# Mutational analysis of a nanobody designed against a PIN domain nuclease

The target is a PIN domain nuclease from Pantoea.

Target sequence: MTSPVRTRNIFNRYLLDTHYLIWACADSKRLPQACFDLIVDPLNELYFSAASIHEIAIKFALGKPHFTVDPEEILRGLLANGYNELPISSHHTVSLKRLPRDMHGDPFDRLIVAQANMEALTLITDDEKIIRYCSDYIPIKTF

Starting nanobody, numbered sequentially rather than by an antibody scheme: EVQLVESGGGLVQAGGSLRLSCVASGINISGRGMAWYRQPPGNERDWVATIPFKSTHYADSVKGRFTVSRDNAKNTLYLQMNSLEPEDTATYYCWDRAARIWGQGTLVTVSS

The predicted pose of the binder on its target:
């Protein structure tokens, strides 16, 4: 029995959750090394959701202590660094009804999971609820 | 059309220094995620340094010896290489992630 042949140039398409996007843009020292290695690999395609920008904008507008992340600066940086934007469609929204039964709560996380499923993306997240309830629903990469 | 052109490579003695340049055309490099990679003879292309949003990052093998920077007025990315070692011998490539464009490369040879 022979081992399968591996190719060096396998592409992966990753959607970063809001937490990882903020780290990548504003506090890259907090990125796990393995995540950073994934981000710098020129063959990987990186995505962010408009839902994450929406979440950042809400938190910024509320003026919460310790949240100084500017949504316009984040968006500009993501685009300048080659991240692909996922706009939110009505089909993404409708697909929320198909999420795993126990995946409820944070509306931004739910939409991001739905988008990862519909767009065939691997979600980068360390959220325990997403990992626990969505690992059979979408590919998840955690660090 | 986006182009990246590297220069500044050459032959240098171990312990020496070189500065590589990557001149960009067709894009404004200000604020863009750009990087240096290197390909040693007979080996795969390895990451060296990245200058993304606001901070710079370096591969462990070059930390403290190499510095990436940019001059927006000249639309040029630099790699300052100090304390060069024979293991640094490689073709060095400039990369712009948003355009997904490589330069042609510049050869650095470090002799012992």
């Amino acid at each position: 029995m022979t081992s399968p042949v591996r190719t060096r140039n396998i592409f992966n398409r990753y959607l970063l959750d809001t937490h990882y996007l903020i780290w990548a843009c504003a506090d890259s020292k907090r990125l796990p090394q393995a995540c950073f290695d994934l981000i710098v690999d020129p063959l990987n395609e990186l995505y962010f959701s408009a839902a994450s920008i929406h979440e950042i904008a809400i938190k910024f507008a509320l003026g919460k202590p310790h949240f100084t992340v500017d949504p316009e600066e984040i968006l500009r940086g993501l685009l300048a660094n080659g991240y692909n934007e996922l706009p939110i469609s009505s089909h993404h929204t409708v697909s929320l009804k198909r999420l795993p039964r126990d995946m409820h709560g944070d509306p931004f996380d739910r939409l991001i999971v739905a988008q990862a499923n519909m767009e065939a993306l691997t979600l980068i997240t360390d959220d325990e609820k997403i990992i626990r309830y969505c690992s059979d629903y979408i590919p998840i990469k955690t660090f | 059309e986006v182009q990246l052109v590297e220069s500044g490579g050459g032959l240098v003695q171990a312990g020496g220094s070189l500065r590589l340049s990557c001149v960009a055309s067709g894009i404004n490099i200000s604020g863009r995620g750009m990087a240096w990679y290197r390909q040693p003879p007979g080996n795969e292309r390895d990451w060296v340094a990245t200058i993304p949003f606001k901070s710079t990052h370096y591969a462990d093998s070059v930390k403290g010896r190499f510095t990436v920077s940019r001059d927006n007025a000249k639309n040029t990315l630099y790699l300052q290489m100090n304390s060069l070692e024979p293991e640094d011998t490689a073709t060095y490539y400039c990369w712009d992630r948003a355009a997904r464009i490589w330069g042609q490369g510049t050869l650095v040879t470090v002799s012992s």

All structures and binding outcomes here come from computed predictions, not from measurement.

Step 1. The binder receives Phe53Leu in CDR2 and Ala98Arg in CDR3. Phe53 rests against target Ala24, Cys25, Gly77, Leu78 and Asn81, while Ala98 only grazes target Leu79 to Gly82. Against the starting baseline, the pair likely loses on binding and is dropped. Leu53 meets target Ala80 and Arg98 meets Gly82, but the binder shifts, losing hydrogen bonds to target Asn81 and Ser28. Reduced packing at position 53 may contribute, although neither mutation is tested alone.

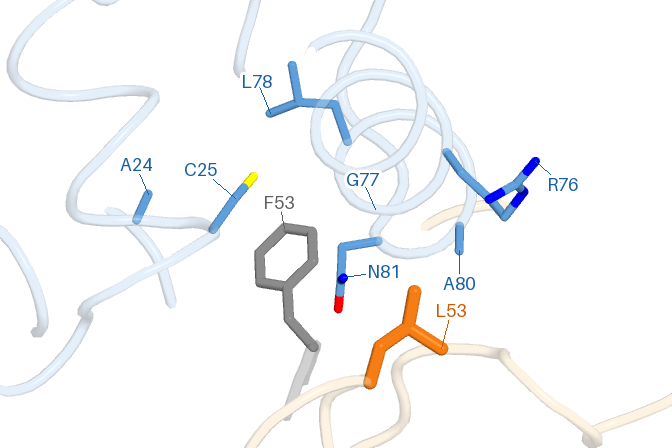
Phe53Leu is shown with the old side chain gray, the new one orange and target residues blue, including Ala24, Cys25, Gly77 and Ala80. Each close-up shows one of several predicted models, with close polar atoms joined by dashes; only those that persist from model to model count as bonds in the text.

Step 2. The mutations are Arg32His, His57Arg and Ala98Arg. His57 hydrogen-bonds to target Ser28 and lies against Phe36, whereas Arg32 and Ala98 only skim the surface around target Ala80. Predicted affinity is higher, and the triple mutant becomes the baseline. In a shifted pose, Arg57 forms a salt bridge with target Asp27 and keeps the Phe36 contact. Arg98 hydrogen-bonds to the backbone of target Leu79 and leans on Ala80, while His32 stays peripheral. The reach and charge of the arginines plausibly help, but Ala98Arg also appears in step 1, so it does not ensure a gain.

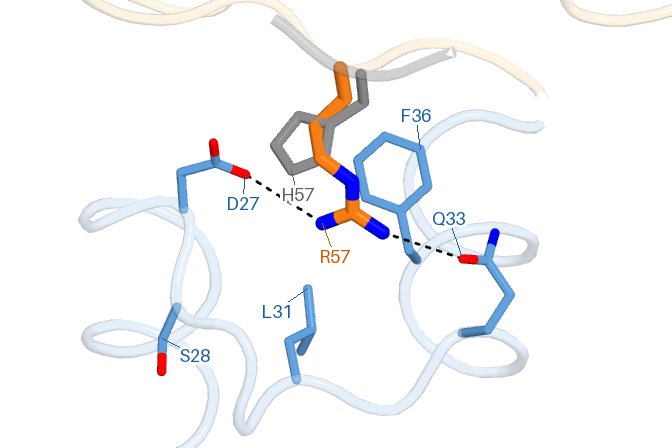
His57Arg is shown with target Asp27, Ser28, Gln33 and Phe36.

Step 3. Pro52Gln, Arg57Gly and Arg98Lys are combined. The Pro52 backbone hydrogen-bonds to target Asn81, Arg57 engages Asp27 and Phe36, and Arg98 engages Leu79 and Ala80. The variant is predicted to lose affinity and is not kept. Lys98 preserves the arginine's contacts, but Gln52 and Gly57 make little contact. The pose moves, and binder Gly33 loses its backbone hydrogen bond with target Ala80. The contacts given up at positions 52 and 57 are the likelier cause.

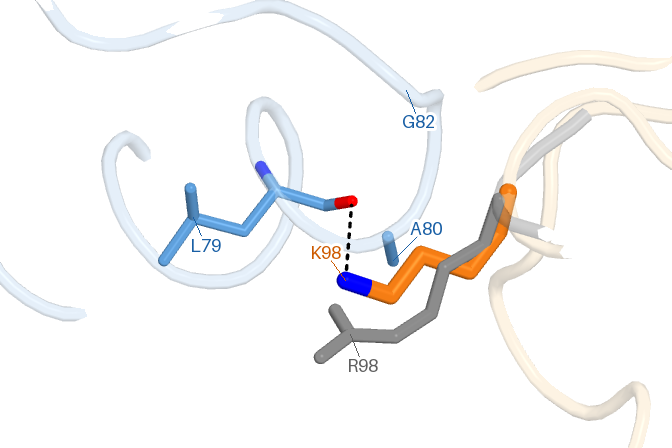
Arg98Lys is shown with target Leu79, Ala80 and Gly82.

Step 4. Gly33His alters a CDR1 residue whose backbone hydrogen-bonds to the backbone of target Ala80. The computed outcome for binding is a large decline, and the baseline stands. The variant cannot be placed reliably on the target. Glycine has no side chain, and the close approach of the two backbones probably leaves no room for an imidazole ring.

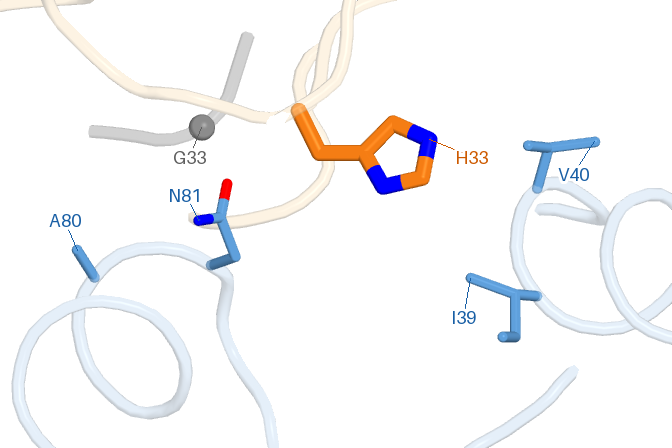
Gly33His is shown with target Ile39, Val40, Ala80 and Asn81.

Step 5. Phe53Val and Arg57Leu replace a ring lying on target Cys25 and Gly77 and an arginine contacting target Asp27 and Phe36. The modelled interaction is undermined, and both mutations are discarded. Val53 only brushes target Asn81. Leu57 still covers Phe36 but cannot form the salt bridge, and binder Ser55 also loses its hydrogen bond to Asp27. Valine's short reach, the lost polar contacts or both could be responsible.

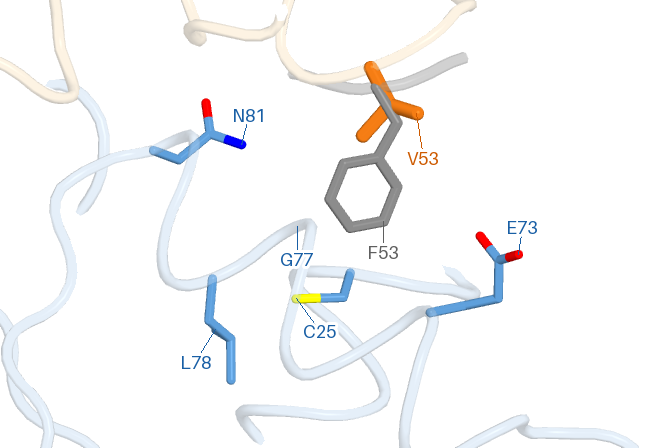
Phe53Val is shown with target Cys25, Gly77, Leu78 and Asn81.

Step 6. Phe53Tyr adds a hydroxyl to the ring that contacts target Cys25 and Gly77. It likely ties with the baseline on binding, and Phe53 is retained. Tyr53 settles against target Arg76 and Gly77, while binder Arg57 loses its salt bridge to Asp27. The site appears to accept a more polar ring, and the tie suggests that the salt bridge is dispensable.

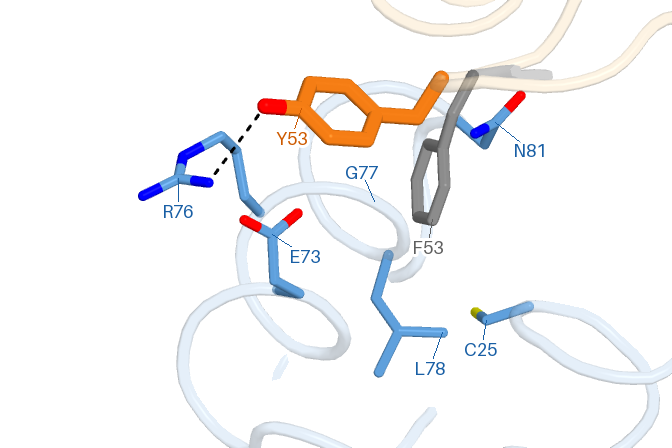
Phe53Tyr is shown with target Cys25, Arg76 and Gly77.

Step 7. Phe53Ile exchanges the same ring, on target Cys25 and Gly77, for a branched aliphatic chain. Predicted affinity is similar, and the baseline is unchanged. Ile53 rests on target Ala80 instead. One nonpolar contact seems to substitute for another, so position 53 probably does not require an aromatic residue.

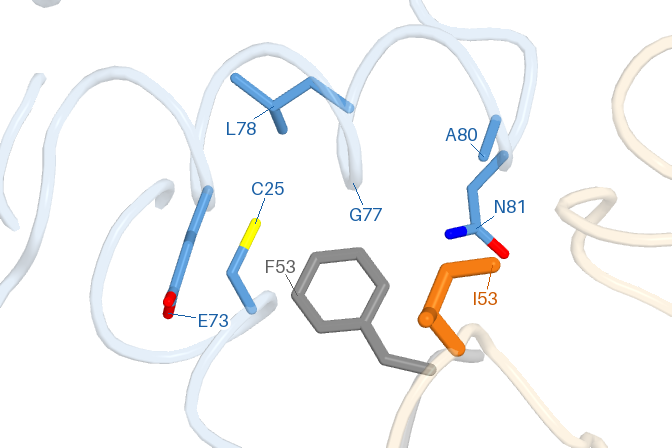
Phe53Ile is shown with target Cys25, Gly77 and Ala80.

Step 8. Phe53Leu is paired with Arg100Lys. Phe53 again starts on target Cys25 and Gly77, and Arg100 in CDR3 hydrogen-bonds to the backbone of target Pro42. The variant is expected to gain affinity and becomes the baseline. Leu53 fits against Arg76 and Ala80 on a target helix, while Lys100 moves to Gly82 just beyond it, packing there and bonding to the backbone. Both new contacts may help, and their shares cannot be separated. Because Phe53Leu is also part of the losing pair in step 1, its value may depend on the surrounding residues.

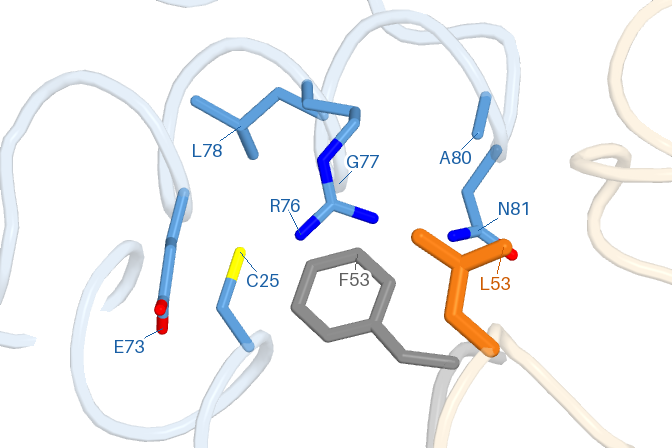
Phe53Leu is shown with target Cys25, Arg76, Gly77 and Ala80.

Step 9. Thr50Asp introduces a negative charge at a CDR2 position in marginal contact with target Phe36 and Val40. The predicted result is an improvement in binding, and Asp50 joins the baseline. Asp50 itself only grazes Val40. The backbone of binder Pro52 regains its hydrogen bond to target Asn81, while Leu53 leaves Ala80 and hydrogen bonds to target Asp27 and Gln33 disappear. These contacts do not clearly explain the gain, which may reflect an indirect effect on CDR2.

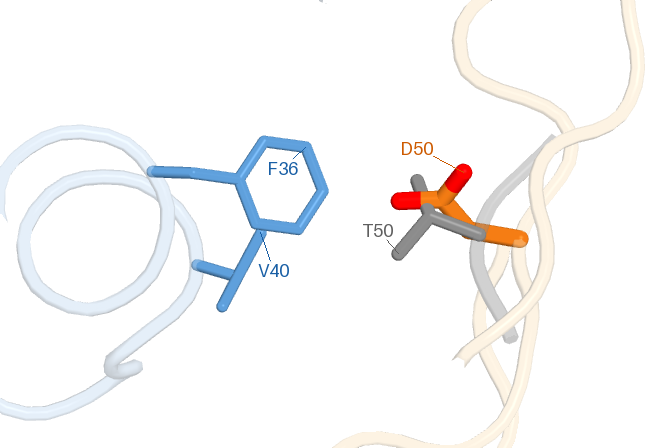
Thr50Asp is shown with target Phe36 and Val40.

Step 10. Gly31Arg, Gly33Glu and Arg98Tyr all lie near target Ala80, which Gly31 brushes, Gly33 bonds through its backbone and Arg98 packs against. The combination likely loses heavily on binding and is rejected. No dependable binding pose emerges. Crowding by Glu33 would agree with step 4, although the other mutations may add to the loss.

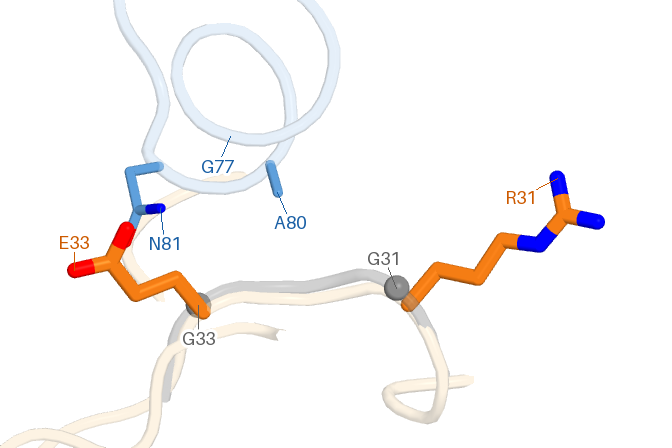
Gly31Arg and Gly33Glu are laid onto the baseline's pose beside target Gly77, Ala80 and Asn81.

Step 11. Arg97Trp changes a CDR3 residue that lies against target Asn81. Computed affinity is far lower, so Arg97 stays. Trp97 contacts target Val40, Pro42 and Asn81, and binder Lys54 gains a salt bridge with target Glu73, so the contacts alone do not account for the loss. In the starting design, Arg97 hydrogen-bonds to the target backbone at Ile39, Asp41 and Asn44. This polar neighbourhood may suit a flexible, charged donor better than a rigid indole.

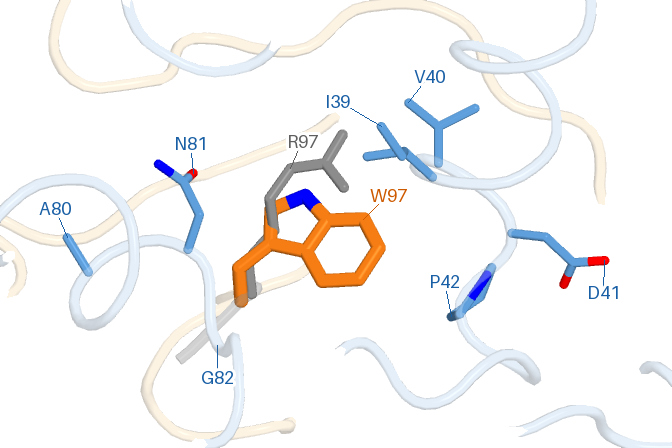
Arg97Trp is shown with target Val40, Pro42 and Asn81.

Step 12. His32Tyr, Arg57Leu and Arg97Lys are made together. His32 sits at the edge of target Ala80, Arg57 lies on Phe36, and Arg97 lies on Asn81. The variant is predicted to lose much of its affinity and is set aside. Tyr32 and Leu57 reproduce the old contacts, and Lys97 adds a hydrogen bond to Asn81 as binder Pro52 loses its own. This small exchange does not explain so large a drop. Together with step 11, it hints that position 97 needs arginine specifically, though Arg57Leu also features in the decline at step 5.

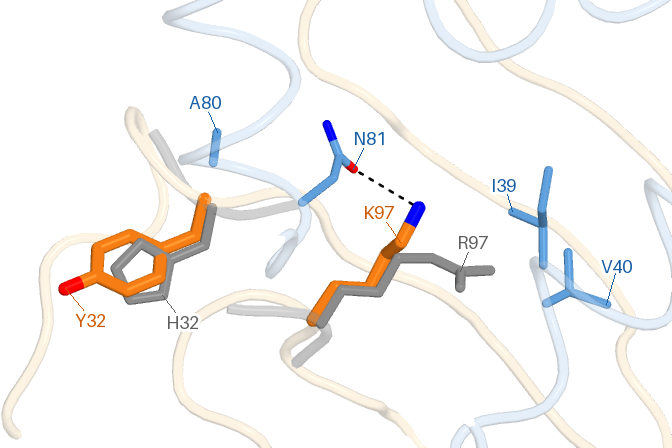
Arg97Lys and His32Tyr are shown with target Ile39, Val40, Ala80 and Asn81.

Step 13. Gly31Arg is applied alone, at a position that scarcely reaches target Ala80. The modelled interaction is essentially undisturbed, and the baseline keeps Gly31. Arg31 makes no more contact than glycine and probably points into solvent. This tolerance suggests that the loss in step 10 arises mainly at position 33 or 98.

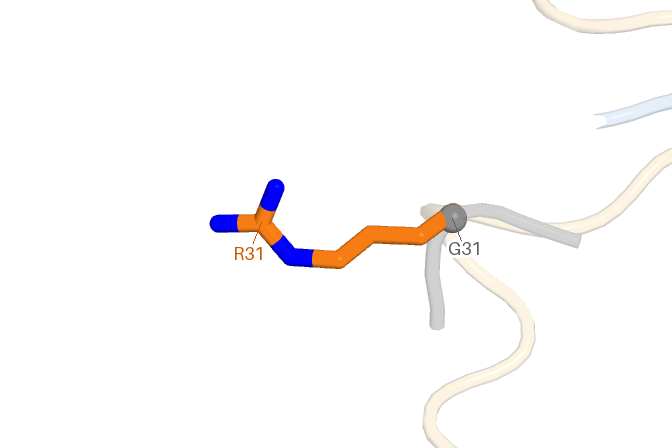
Gly31Arg is shown with no target residue near enough to be drawn.

Step 14. Gly33Ala accompanies Leu53Phe. Gly33 holds the backbone hydrogen bond with target Ala80, and Leu53 rests on target Arg76. The expected outcome is a steep decline in binding, and neither mutation is kept. Ala33 retains the bond and presses against target Asn81, while Phe53 contacts Arg76 and Ala80, so no lost contact explains the result. Phenylalanine serves in earlier baselines, whereas every replacement of Gly33 tried comes with a large loss. Even a methyl group may therefore crowd this site, although the step does not isolate it.

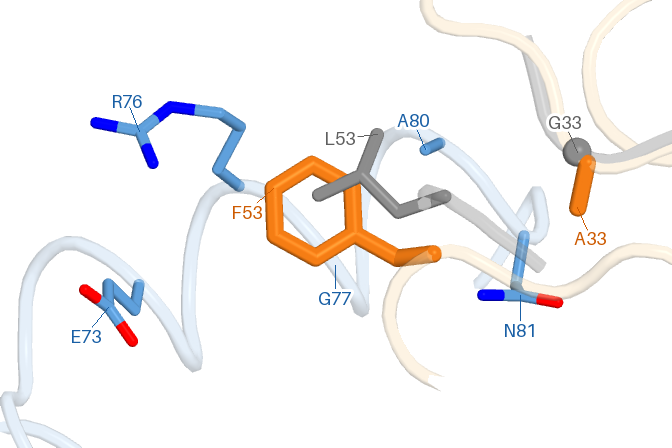
Leu53Phe and Gly33Ala are shown with target Arg76, Gly77, Ala80 and Asn81.

Step 15. The mutations are Pro52Ser, Leu53Phe and Lys100Arg. Pro52 bonds through its backbone to target Asn81, Leu53 contacts Arg76, and Lys100 engages Gly82. Against the baseline, the variant likely loses on binding by a wide margin and is dropped. The binder shifts, leaving Ser52 in faint contact with Asn81 and Phe53 without a stable partner. Arg100 hydrogen-bonds to target Gly82 and Asn84, apparently without compensating. Removing proline may loosen CDR2, and the variant also reverses both mutations from step 8.

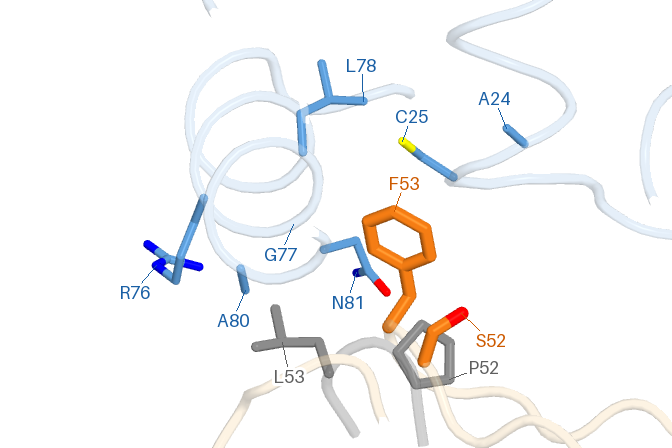
Leu53Phe and Pro52Ser are shown with target Ala24, Cys25, Arg76 and Asn81.

Step 16. His32Arg, Pro52Gly and Ala99Ser are combined. His32 skims target Ala80, Pro52 bonds to target Asn81, and Ala99 has no consistent target contact. Predicted affinity is far lower, and the baseline stands. The variant has no reliable placement on the target. Exchanging rigid proline for flexible glycine plausibly disorders CDR2, in line with steps 3 and 15, but Pro52 is never mutated alone.

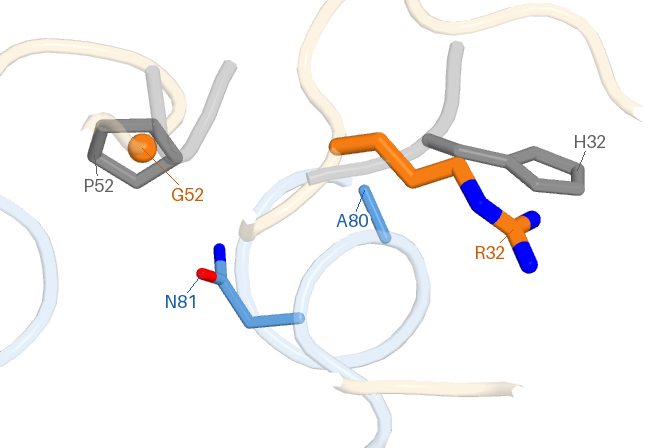
Pro52Gly and His32Arg are shown with target Ala80 and Asn81.

The best design overall is the baseline set in step 9, carrying Arg32His, Thr50Asp, Phe53Leu, His57Arg, Ala98Arg and Arg100Lys. It is predicted to bind far better than the starting nanobody, and its interface is modelled with confidence.

Final sequence: EVQLVESGGGLVQAGGSLRLSCVASGINISGHGMAWYRQPPGNERDWVADIPLKSTRYADSVKGRFTVSRDNAKNTLYLQMNSLEPEDTATYYCWDRRAKIWGQGTLVTVSS

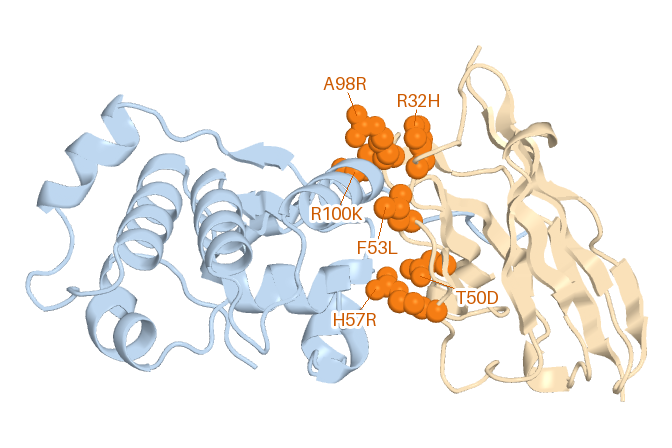
The final complex is shown with the target pale blue, the binder pale orange and the side chains that differ from the start as orange spheres.

The predictions favor a binder that fits closely against the target helix from Arg76 to Asn81 and the adjoining Gly82. Binder Gly33 pairs backbone to backbone with target Ala80, while binder Pro52 and Arg97 engage Asn81. Position 53 suits a sizeable hydrophobic side chain, with leucine on target Arg76 in the best design. Long basic side chains, Arg98 and Lys100, reach target Ala80 and Gly82, although both enter alongside other mutations. Aspartate at position 50 is favored on its own despite making little contact.

The predictions also favor covering the nonpolar patch of target Phe36, Val40 and Pro42. Binder Arg57 lies on Phe36, and the framework aromatics Tyr37, Trp47 and Trp102 join Trp95 of CDR3 across the patch, while binder Glu44 forms a salt bridge with target Arg6. The aromatics and Glu44 are never varied, so their importance is inferred from contacts alone.

The changes to avoid, on these predictions, are adding a side chain at position 33, placing tryptophan or possibly lysine at position 97 and, less certainly, replacing Pro52 or shortening Arg57. A close fit around target Ala80 and Asn81 appears to matter more than extra contacts elsewhere.